# Mutating a nanobody against a Clostridium GIY-YIG nuclease family protein

The target was a GIY-YIG nuclease family protein from Clostridium.

Target sequence: MGVYIIVNKTRSNDKELIIKIGCSKNIHNRFKQIKKSFIFNGIKDELEIMQVIRCNKYKIMEKHLHQIMHSKKLINKYGNEWFKTDEDFLNRALMRIDLNYYK

Starting nanobody, numbered sequentially along the chain: DVQLVESGGGLVQAGGSLRLSCAASGFFIVLSTVYWGRQAPGKGREWVSFIKGFRGSIAYASSVKGRFTISRDNAKNTLYLQMNNLKPEDTALYYCAKTHISDGGPPRFSWGQGTQVTVSS

This is the structural model for those sequences.
């Protein structure tokens, strides 16, 4: 259980990352569902789980990350919770997470 | 604060193998360029291998290519170096490093303290 970051490998490059930030009790099953949704909607983009942050309070962590990433929110057909960012911004955003989640 | 802690070094016979680990904190390795380097007694630092960015692009120094394998576990934020067919000339202090992107100044690196690898003949 925890927060996951999925990267759209097809639409990302060295300068910009297209990512989804979400959370789940079972991240592997959730990732399968997201891939199935892409296939159902005719989207052939390749997705990968780029990072997992395991914690008990994963819904709270996800909410905080969405707030931090608000300026990077992507308005597109992929749905809510997708962001256009870069490696440096994302690294800094992730480091702002309250370590109390690890208790 | 960026910290890099190496482990897994030791004494090994020529032809042997070791696996080094580098535990990273204060940054996420999937979003960085991270390196293995080494320094033999009386010599300067030598880069060994790196892995870069989310795609995980990998490079090796010619002296270790085919014998050493870099890898990472992004969930554990840990970098690895699998060293096979070790030779006495591989004897060195092995360390991991992260570069910092800097506007207008020289590149900066964060280094671990290192782990000693000694290869006996």
């Amino acid at each position: 259980m925890g927060v996951y970051i999925i990267v759209n490998k097809t639409r990302s490059n060295d300068k910009e990352l297209i990512i989804k930030i979400g959370c789940s009790k079972n991240i592997h099953n959730r990732f399968k569902q997201i891939k199935k949704s892409f296939i159902f909607n005719g989207i052939k983009d390749e997705l990968e789980i780029m990072q997992v942050i395991r914690c008990n309070k994963y819904k709270i962590m996800e909410k905080h990350l969405h707030q931090i990433m608000h300026s990077k929110k992507l308005i597109n057909k992929y749905g809510n919770e997708w962001f256009k960012t870069d490696e440096d911004f994302l690294n800094r955003a992730l480091m702002r997470i309250d370590l109390n989640y690890y208790k | 604060d960026v910290q890099l802690v190496e482990s897994g070094g030791g004494l090994v016979q020529a032809g042997g193998s070791l696996r080094l680990s580098c535990a990273a904190s204060g940054f996420f390795i999937v979003l960085s360029t991270v390196y293995w380097g080494r320094q033999a007694p009386g010599k300067g630092r030598e880069w060994v291998s790196f892995i870069k960015g989310f795609r995980g692009s990998i490079a090796y120094a010619s002296s270790v290519k085919g014998r050493f394998t870099i890898s990472r576990d992004n969930a554990k934020n840990t970098l690895y170096l699998q060293m096979n067919n070790l030779k006495p000339e591989d004897t060195a202090l092995y360390y991991c490093a992260k570069t910092h992107i800097s506007d207008g100044g020289p590149p900066r690196f964060s280094w671990g303290q290192g782990t000693q690898v000694t290869v006996s003949s």

Binding was never measured, and all structures and outcomes described here were computed predictions.

## Trial 1: Phe27→Leu + Phe28→Met + Phe54→Thr

Together, the nanobody mutations Phe27→Leu + Phe28→Met + Phe54→Thr were expected to hurt badly. In the parent sequence, meaning the best design up to that point, Phe28 of the CDR1 loop lay against target Gln51, Ile53, Leu94 and Met95, while Phe27 only grazed target Asn91 and Met95. Phe54 of CDR2 rested on target Val7, Ser12, Leu17 and Met50.

The variant could not be placed reliably on the target. Removing aromatic rings from largely hydrophobic patches probably cost packing, although no single mutation could be blamed. The parent sequence was kept.

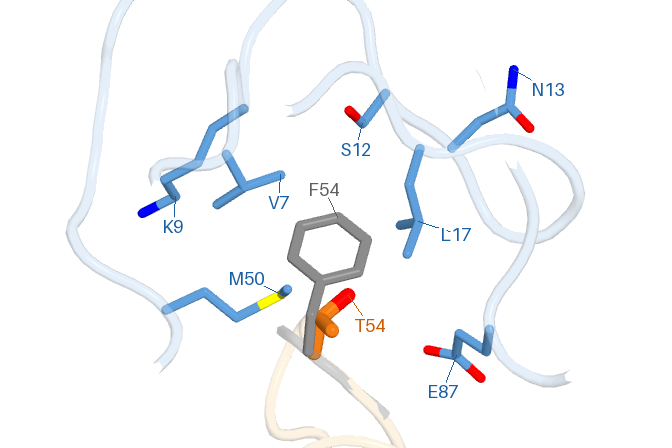
Phe54→Thr, with the variant laid onto the earlier design's pose, showing the old side chain in gray, the new one in orange, and target Val7, Lys9, Ser12, Asn13, Leu17, Met50 and Glu87 in blue. Throughout, dashed lines are the polar contacts of just the one model drawn; some don't hold up in repeat predictions, and the text doesn't count them.

## Trial 2: Phe27→Tyr + Phe28→Asn + Phe54→Tyr

At the same positions, Phe27→Tyr + Phe28→Asn + Phe54→Tyr was expected to hurt severely. No trustworthy binding arrangement emerged, so the new contacts were unknown. The tyrosines preserved their rings, whereas asparagine was a small, polar replacement for a side chain that had covered target Leu94 and Met95. That mismatch was plausible as a cause, but the added hydroxyls might also have mattered. None of these mutations was retained.

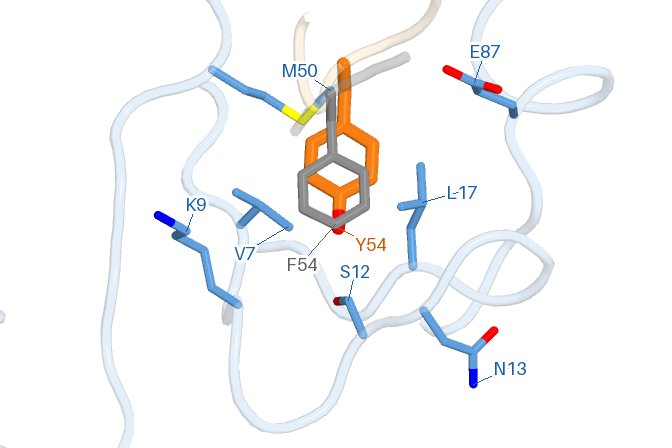
Phe54→Tyr beside target Val7, Lys9, Ser12, Asn13, Leu17, Met50 and Glu87.

## Trial 3: Leu31→Tyr

The single CDR1 mutation Leu31→Tyr was expected to hurt greatly. Leu31 had nestled between Met50 on a target strand and Glu87, Leu90 and Asn91 on a target helix. With tyrosine there, the nanobody's position became uncertain. A long, rigid ring may have been hard to accommodate where leucine had fitted, and leucine stayed.

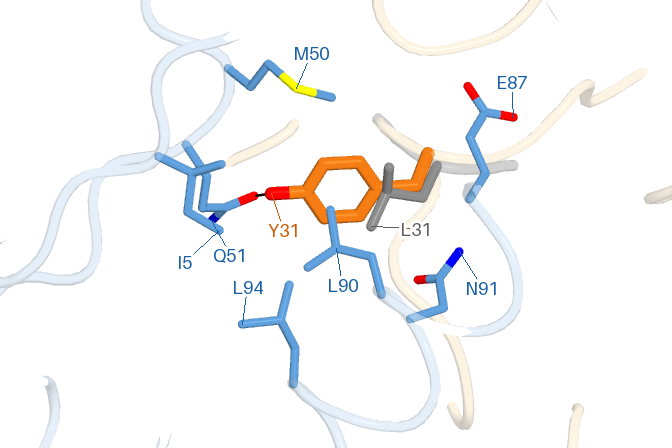
Leu31→Tyr among target Ile5, Met50, Gln51, Glu87, Leu90, Asn91 and Leu94.

## Trial 4: Gly53→Pro

In CDR2, Gly53→Pro was expected to hurt by a wide margin. The glycine had made only glancing contact with target Glu87, and the variant gave no dependable complex. Glycine permits backbone angles that proline's ring forbids, so the mutation may have distorted the loop presenting the neighboring Phe54. The starting nanobody remained the parent sequence.

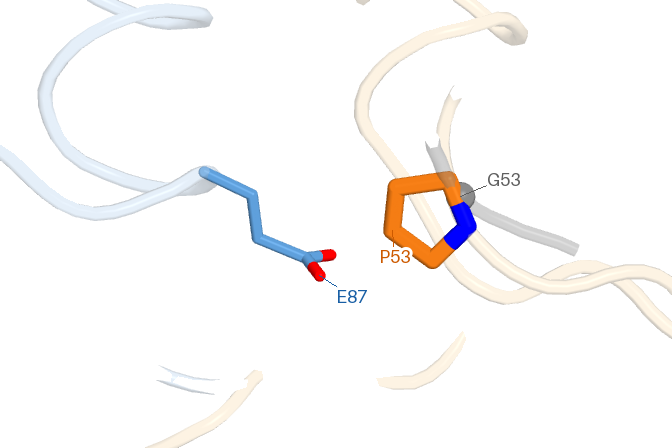
Gly53→Pro near target Glu87.

## Trial 5: Phe28→Tyr

Phe28→Tyr was expected to help. Like phenylalanine, tyrosine lay against target Gln51, Leu94 and Met95 and made a backbone hydrogen bond to target Asn91. Contact with target Ile53 dropped out of this model.

The hydroxyl formed no identified hydrogen bond, so the contacts did not explain the gain. A ring with a polar tip may simply have suited a patch that mixed hydrophobic side chains with a glutamine. Tyr28 entered the parent sequence.

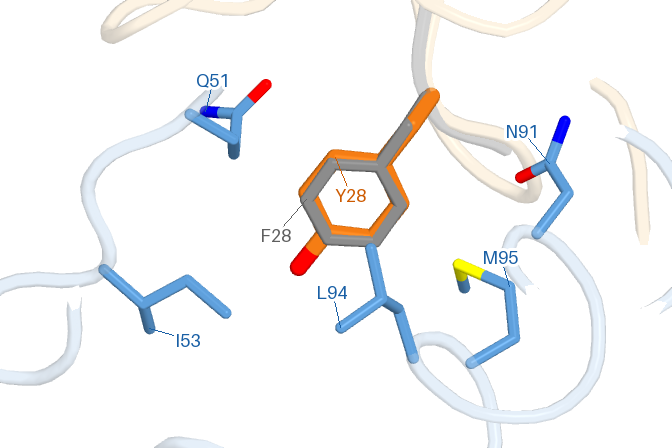
Phe28→Tyr with target Gln51, Ile53, Asn91, Leu94 and Met95.

## Trial 6: Phe54→Trp

Enlarging the CDR2 ring through Phe54→Trp was expected to help. Tryptophan preserved the packing against target Val7, Ser12, Leu17 and Met50 and the backbone hydrogen bond to Glu87. It also spread onto target Lys9, Asn13 and Glu87 and hydrogen-bonded to the backbone of Asn13. Next door, nanobody Arg55 gained a salt bridge with target Asp14 and lost its hydrogen bond to the backbone of target Lys9.

An indole offers more surface than a phenyl ring, along with an NH donor, which probably suited this meeting of hydrophobic strand residues and a polar loop. Trp54 was carried forward.

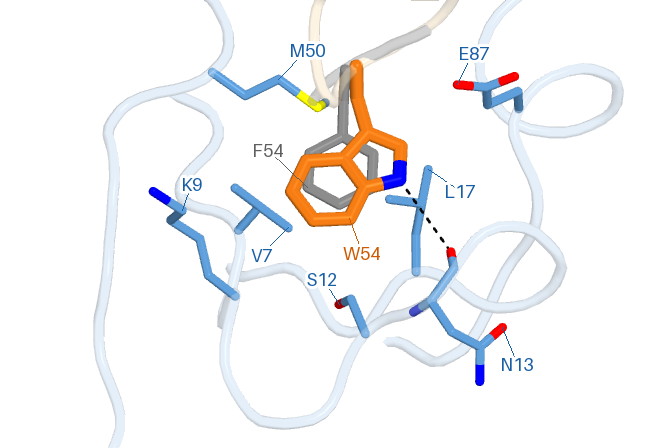
Phe54→Trp among target Val7, Lys9, Ser12, Asn13, Leu17, Met50 and Glu87.

## Trial 7: Tyr28→Ile + Ser32→Ala + Pro107→Ser

The combination Tyr28→Ile + Ser32→Ala + Pro107→Ser was expected to hurt heavily. In the model of the current parent sequence, Tyr28 reached target Gln51 and Ile53 as well as Leu94 and Met95. Isoleucine stayed against the target helix at Asn91, Leu94 and Met95 but lost the strand contacts. Alanine removed Ser32's hydrogen bond to target Asn91, although nanobody Leu31 gained a backbone hydrogen bond to that residue.

Position 107 in CDR3 had no consistent contact in either form. The CDR1 losses therefore seemed the likelier cause, but their effects could not be separated. All three mutations were discarded.

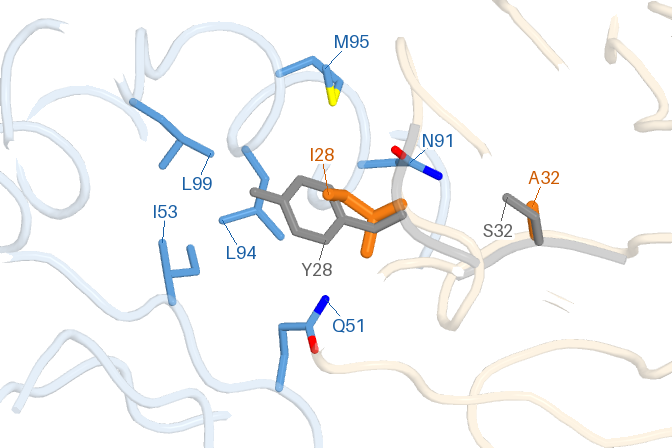
Tyr28→Ile + Ser32→Ala with target Gln51, Ile53, Asn91, Leu94, Met95 and Leu99.

## Trial 8: Thr99→Lys + His100→Asp + Ile101→Pro

In CDR3, Thr99→Lys + His100→Asp + Ile101→Pro was expected to help. None of the original residues had touched the target consistently, and of their replacements only Pro101 brushed it, at Asp88. The contacts left the improvement unexplained. Proline might have stiffened the loop, or the new charges might have shifted its shape, but any credit belonged to the group. All three joined the parent sequence.

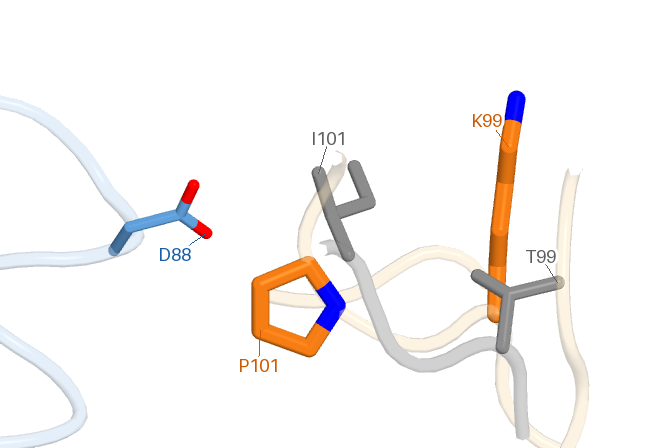
Thr99→Lys + Ile101→Pro shown with target Asp88.

## Trial 9: Leu31→Ile

Leu31→Ile, an exchange of isomers, was expected to hurt. Isoleucine touched the same target residues, Met50, Glu87, Leu90 and Asn91, and added a backbone hydrogen bond to Asn91. Nanobody Pro101 also settled against target Asp88.

Nothing in these contacts accounted for the setback. Isoleucine branches closer to the backbone than leucine and may have filled the same space less comfortably. The parent sequence kept Leu31.

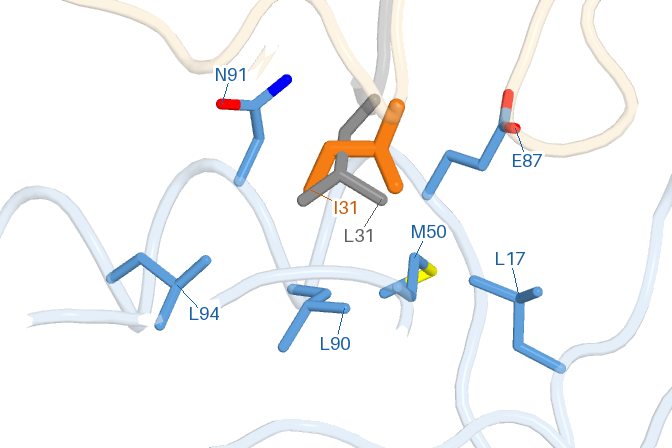
Leu31→Ile among target Leu17, Met50, Glu87, Leu90, Asn91 and Leu94.

## Trial 10: Pro101→Val

Little difference was expected from Pro101→Val. Valine packed against target Asp88, which proline had only skimmed, but a nonpolar side chain probably had little to gain beside a carboxylate. The result also suggested that proline's rigidity was not essential to this CDR3. Pro101 was left in place.

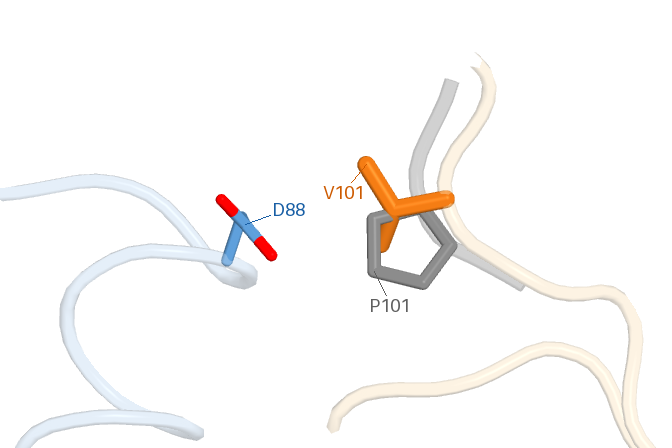
Pro101→Val next to target Asp88.

## Trial 11: Gly26→Gln

The CDR1 mutation Gly26→Gln was expected neither to help nor to hurt appreciably. Both residues made only faint contact with target Met95. The position apparently lay at the rim of the interface, with room for a longer polar side chain but no useful partner for it. The mutation was not adopted.

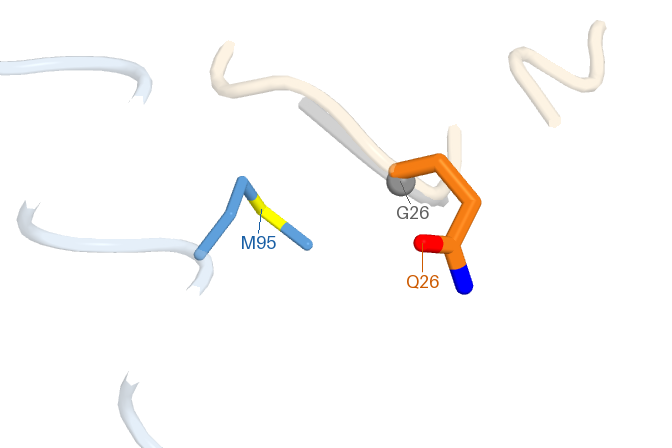
Gly26→Gln near target Met95.

## Trial 12: Phe27→Met + Leu31→Ile + Trp54→Phe

Introduced together, Phe27→Met + Leu31→Ile + Trp54→Phe were expected to hurt sharply. The variant had no reliable placement on the target. Isoleucine at nanobody position 31 had already been unfavorable alone, and phenylalanine at 54 could not supply tryptophan's hydrogen bond to the backbone of target Asn13. These costs may have compounded, while the effect of replacing the lightly engaged Phe27 remained unknown. The parent sequence stood.

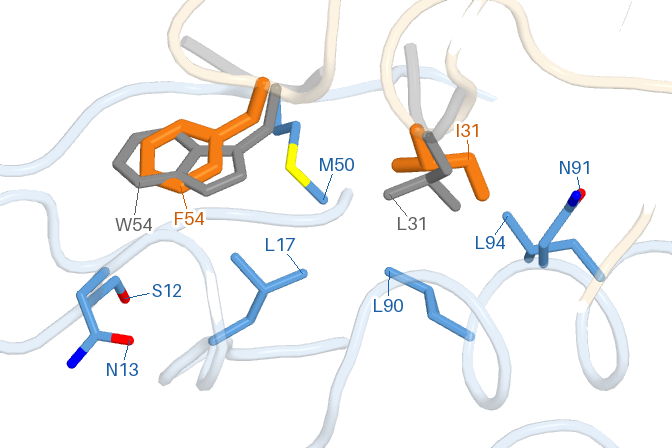
Leu31→Ile + Trp54→Phe with target Ser12, Asn13, Leu17, Met50, Leu90, Asn91 and Leu94.

## Trial 13: Leu31→His

Leu31→His was expected to hurt a great deal. Histidine retained leucine's contacts with target Met50, Glu87, Leu90 and Asn91 and added hydrogen bonds to Gln51 and Glu87. Elsewhere in the nanobody, however, Tyr28 lost its packing against target Gln51, framework Asn74 lost its backbone hydrogen bond to the same residue, and Trp54 lost its packing against target Ser12.

The polar ring seemed to have gained its bonds at the expense of the surrounding interface, and stripping water from it may have added a penalty. The mutation was rejected.

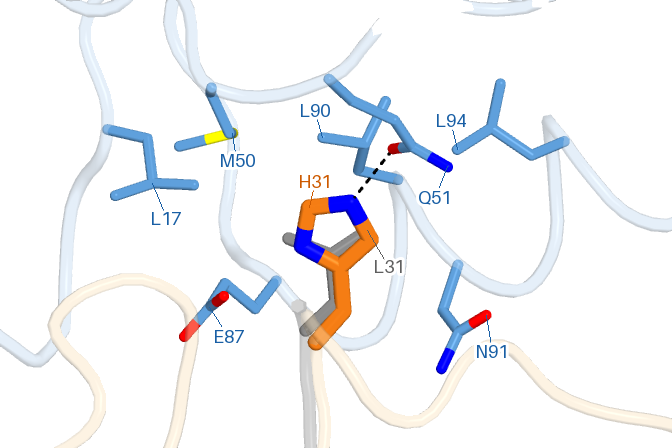
Leu31→His among target Leu17, Met50, Gln51, Glu87, Leu90, Asn91 and Leu94.

## Trial 14: Gly26→Tyr

With Gly26→Tyr, binding was expected to stay about the same. Tyrosine leaned on target Met95, which glycine had scarcely reached. Because nanobody Tyr28 already contacted that methionine, further coverage may have been worth little. Glycine, glutamine and tyrosine had thus performed alike, and Gly26 remained.

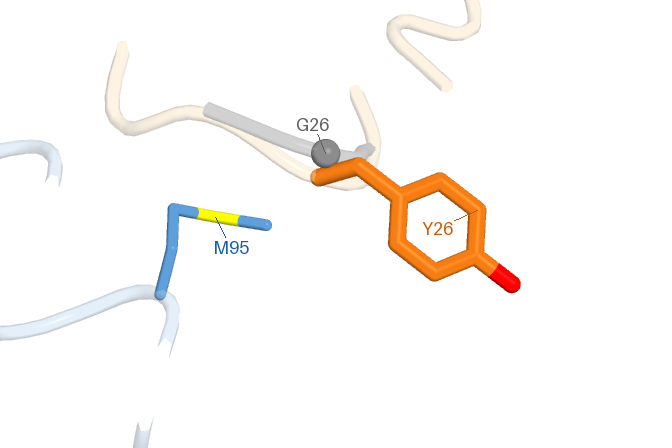
Gly26→Tyr beside target Met95.

## Trial 15: Pro101→Ser

Pro101→Ser was expected to be roughly neutral. In place of proline's light touch, serine formed a hydrogen bond with target Asp88. At the edge of an interface such a bond competes with water, which could explain the lack of benefit. The parent sequence was unchanged.

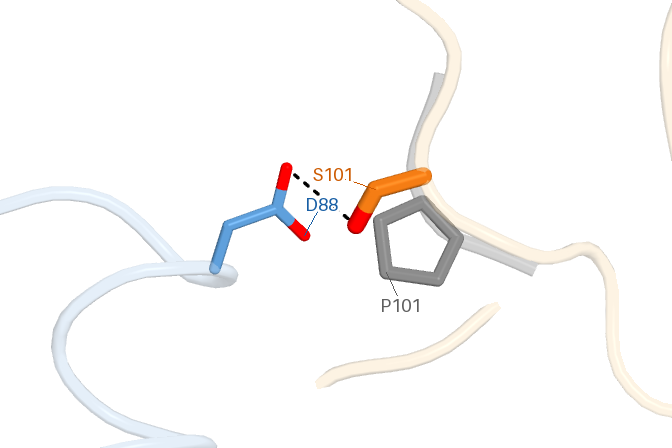
Pro101→Ser next to target Asp88.

## Trial 16: Leu31→Tyr

Made in the current parent sequence, Leu31→Tyr was expected to hurt, though less than in trial 3. This time the complex could be modelled. Tyrosine kept leucine's contacts, extended to target Gln51 and Leu94, and hydrogen-bonded to Gln51. As with histidine, that glutamine lost its packing with nanobody Tyr28 and its hydrogen bond with the backbone of nanobody Asn74. A ring at position 31 again appeared to displace existing interactions, and leucine was retained.

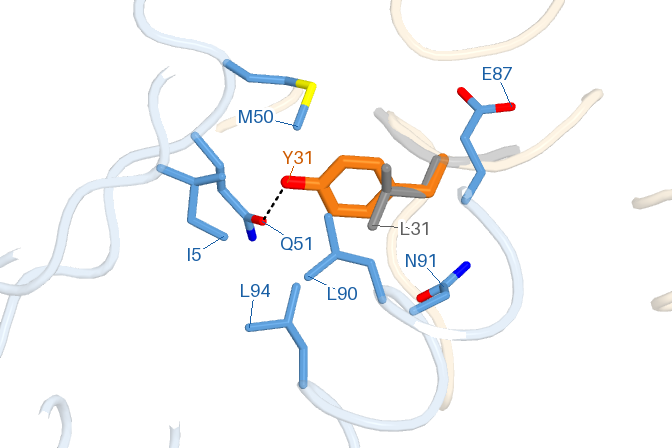
Leu31→Tyr with target Ile5, Met50, Gln51, Glu87, Leu90, Asn91 and Leu94.

## Phe28→Tyr + Phe54→Trp + Thr99→Lys + His100→Asp + Ile101→Pro

The best design overall carried the mutations of trials 5, 6 and 8. Together they were expected to help greatly relative to the starting nanobody, and the interface was predicted with confidence.

Final sequence: DVQLVESGGGLVQAGGSLRLSCAASGFYIVLSTVYWGRQAPGKGREWVSFIKGWRGSIAYASSVKGRFTISRDNAKNTLYLQMNNLKPEDTALYYCAKKDPSDGGPPRFSWGQGTQVTVSS

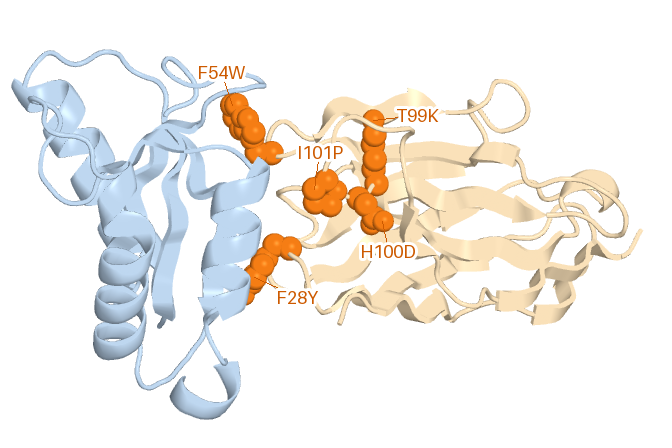
The whole final complex, with the target in pale blue, the nanobody in pale orange and the side chains that differ from the start as orange spheres.

## What the predictions favored

The predictions favored an interface carried by CDR1 and CDR2. At nanobody position 28 they preferred tyrosine, whose ring spanned target Gln51, Ile53, Leu94 and Met95. At 31 they preferred leucine, fitted between target Met50 and the helix bearing Leu90. At 54 they preferred tryptophan, which covered target Val7, Leu17 and Met50 while hydrogen-bonding to the backbone of Asn13.

In support, nanobody Val30 packed against target Met50, Ser32 hydrogen-bonded to target Asn91, Arg55 paired with target Asp14, and the backbone of Asn74 bonded to target Gln51. In CDR3, Lys99, Asp100 and Pro101 were favored as a group despite little direct contact. Positions 26 and 101 tolerated each single replacement tried, without benefiting from added contacts.

The predictions argued against isoleucine or a ring at nanobody position 31, proline at 53, and combinations that removed the aromatic ring at 28. Above all, they favored side chains that fitted the central patches without disturbing their neighbors, even over replacements that offered extra hydrogen bonds.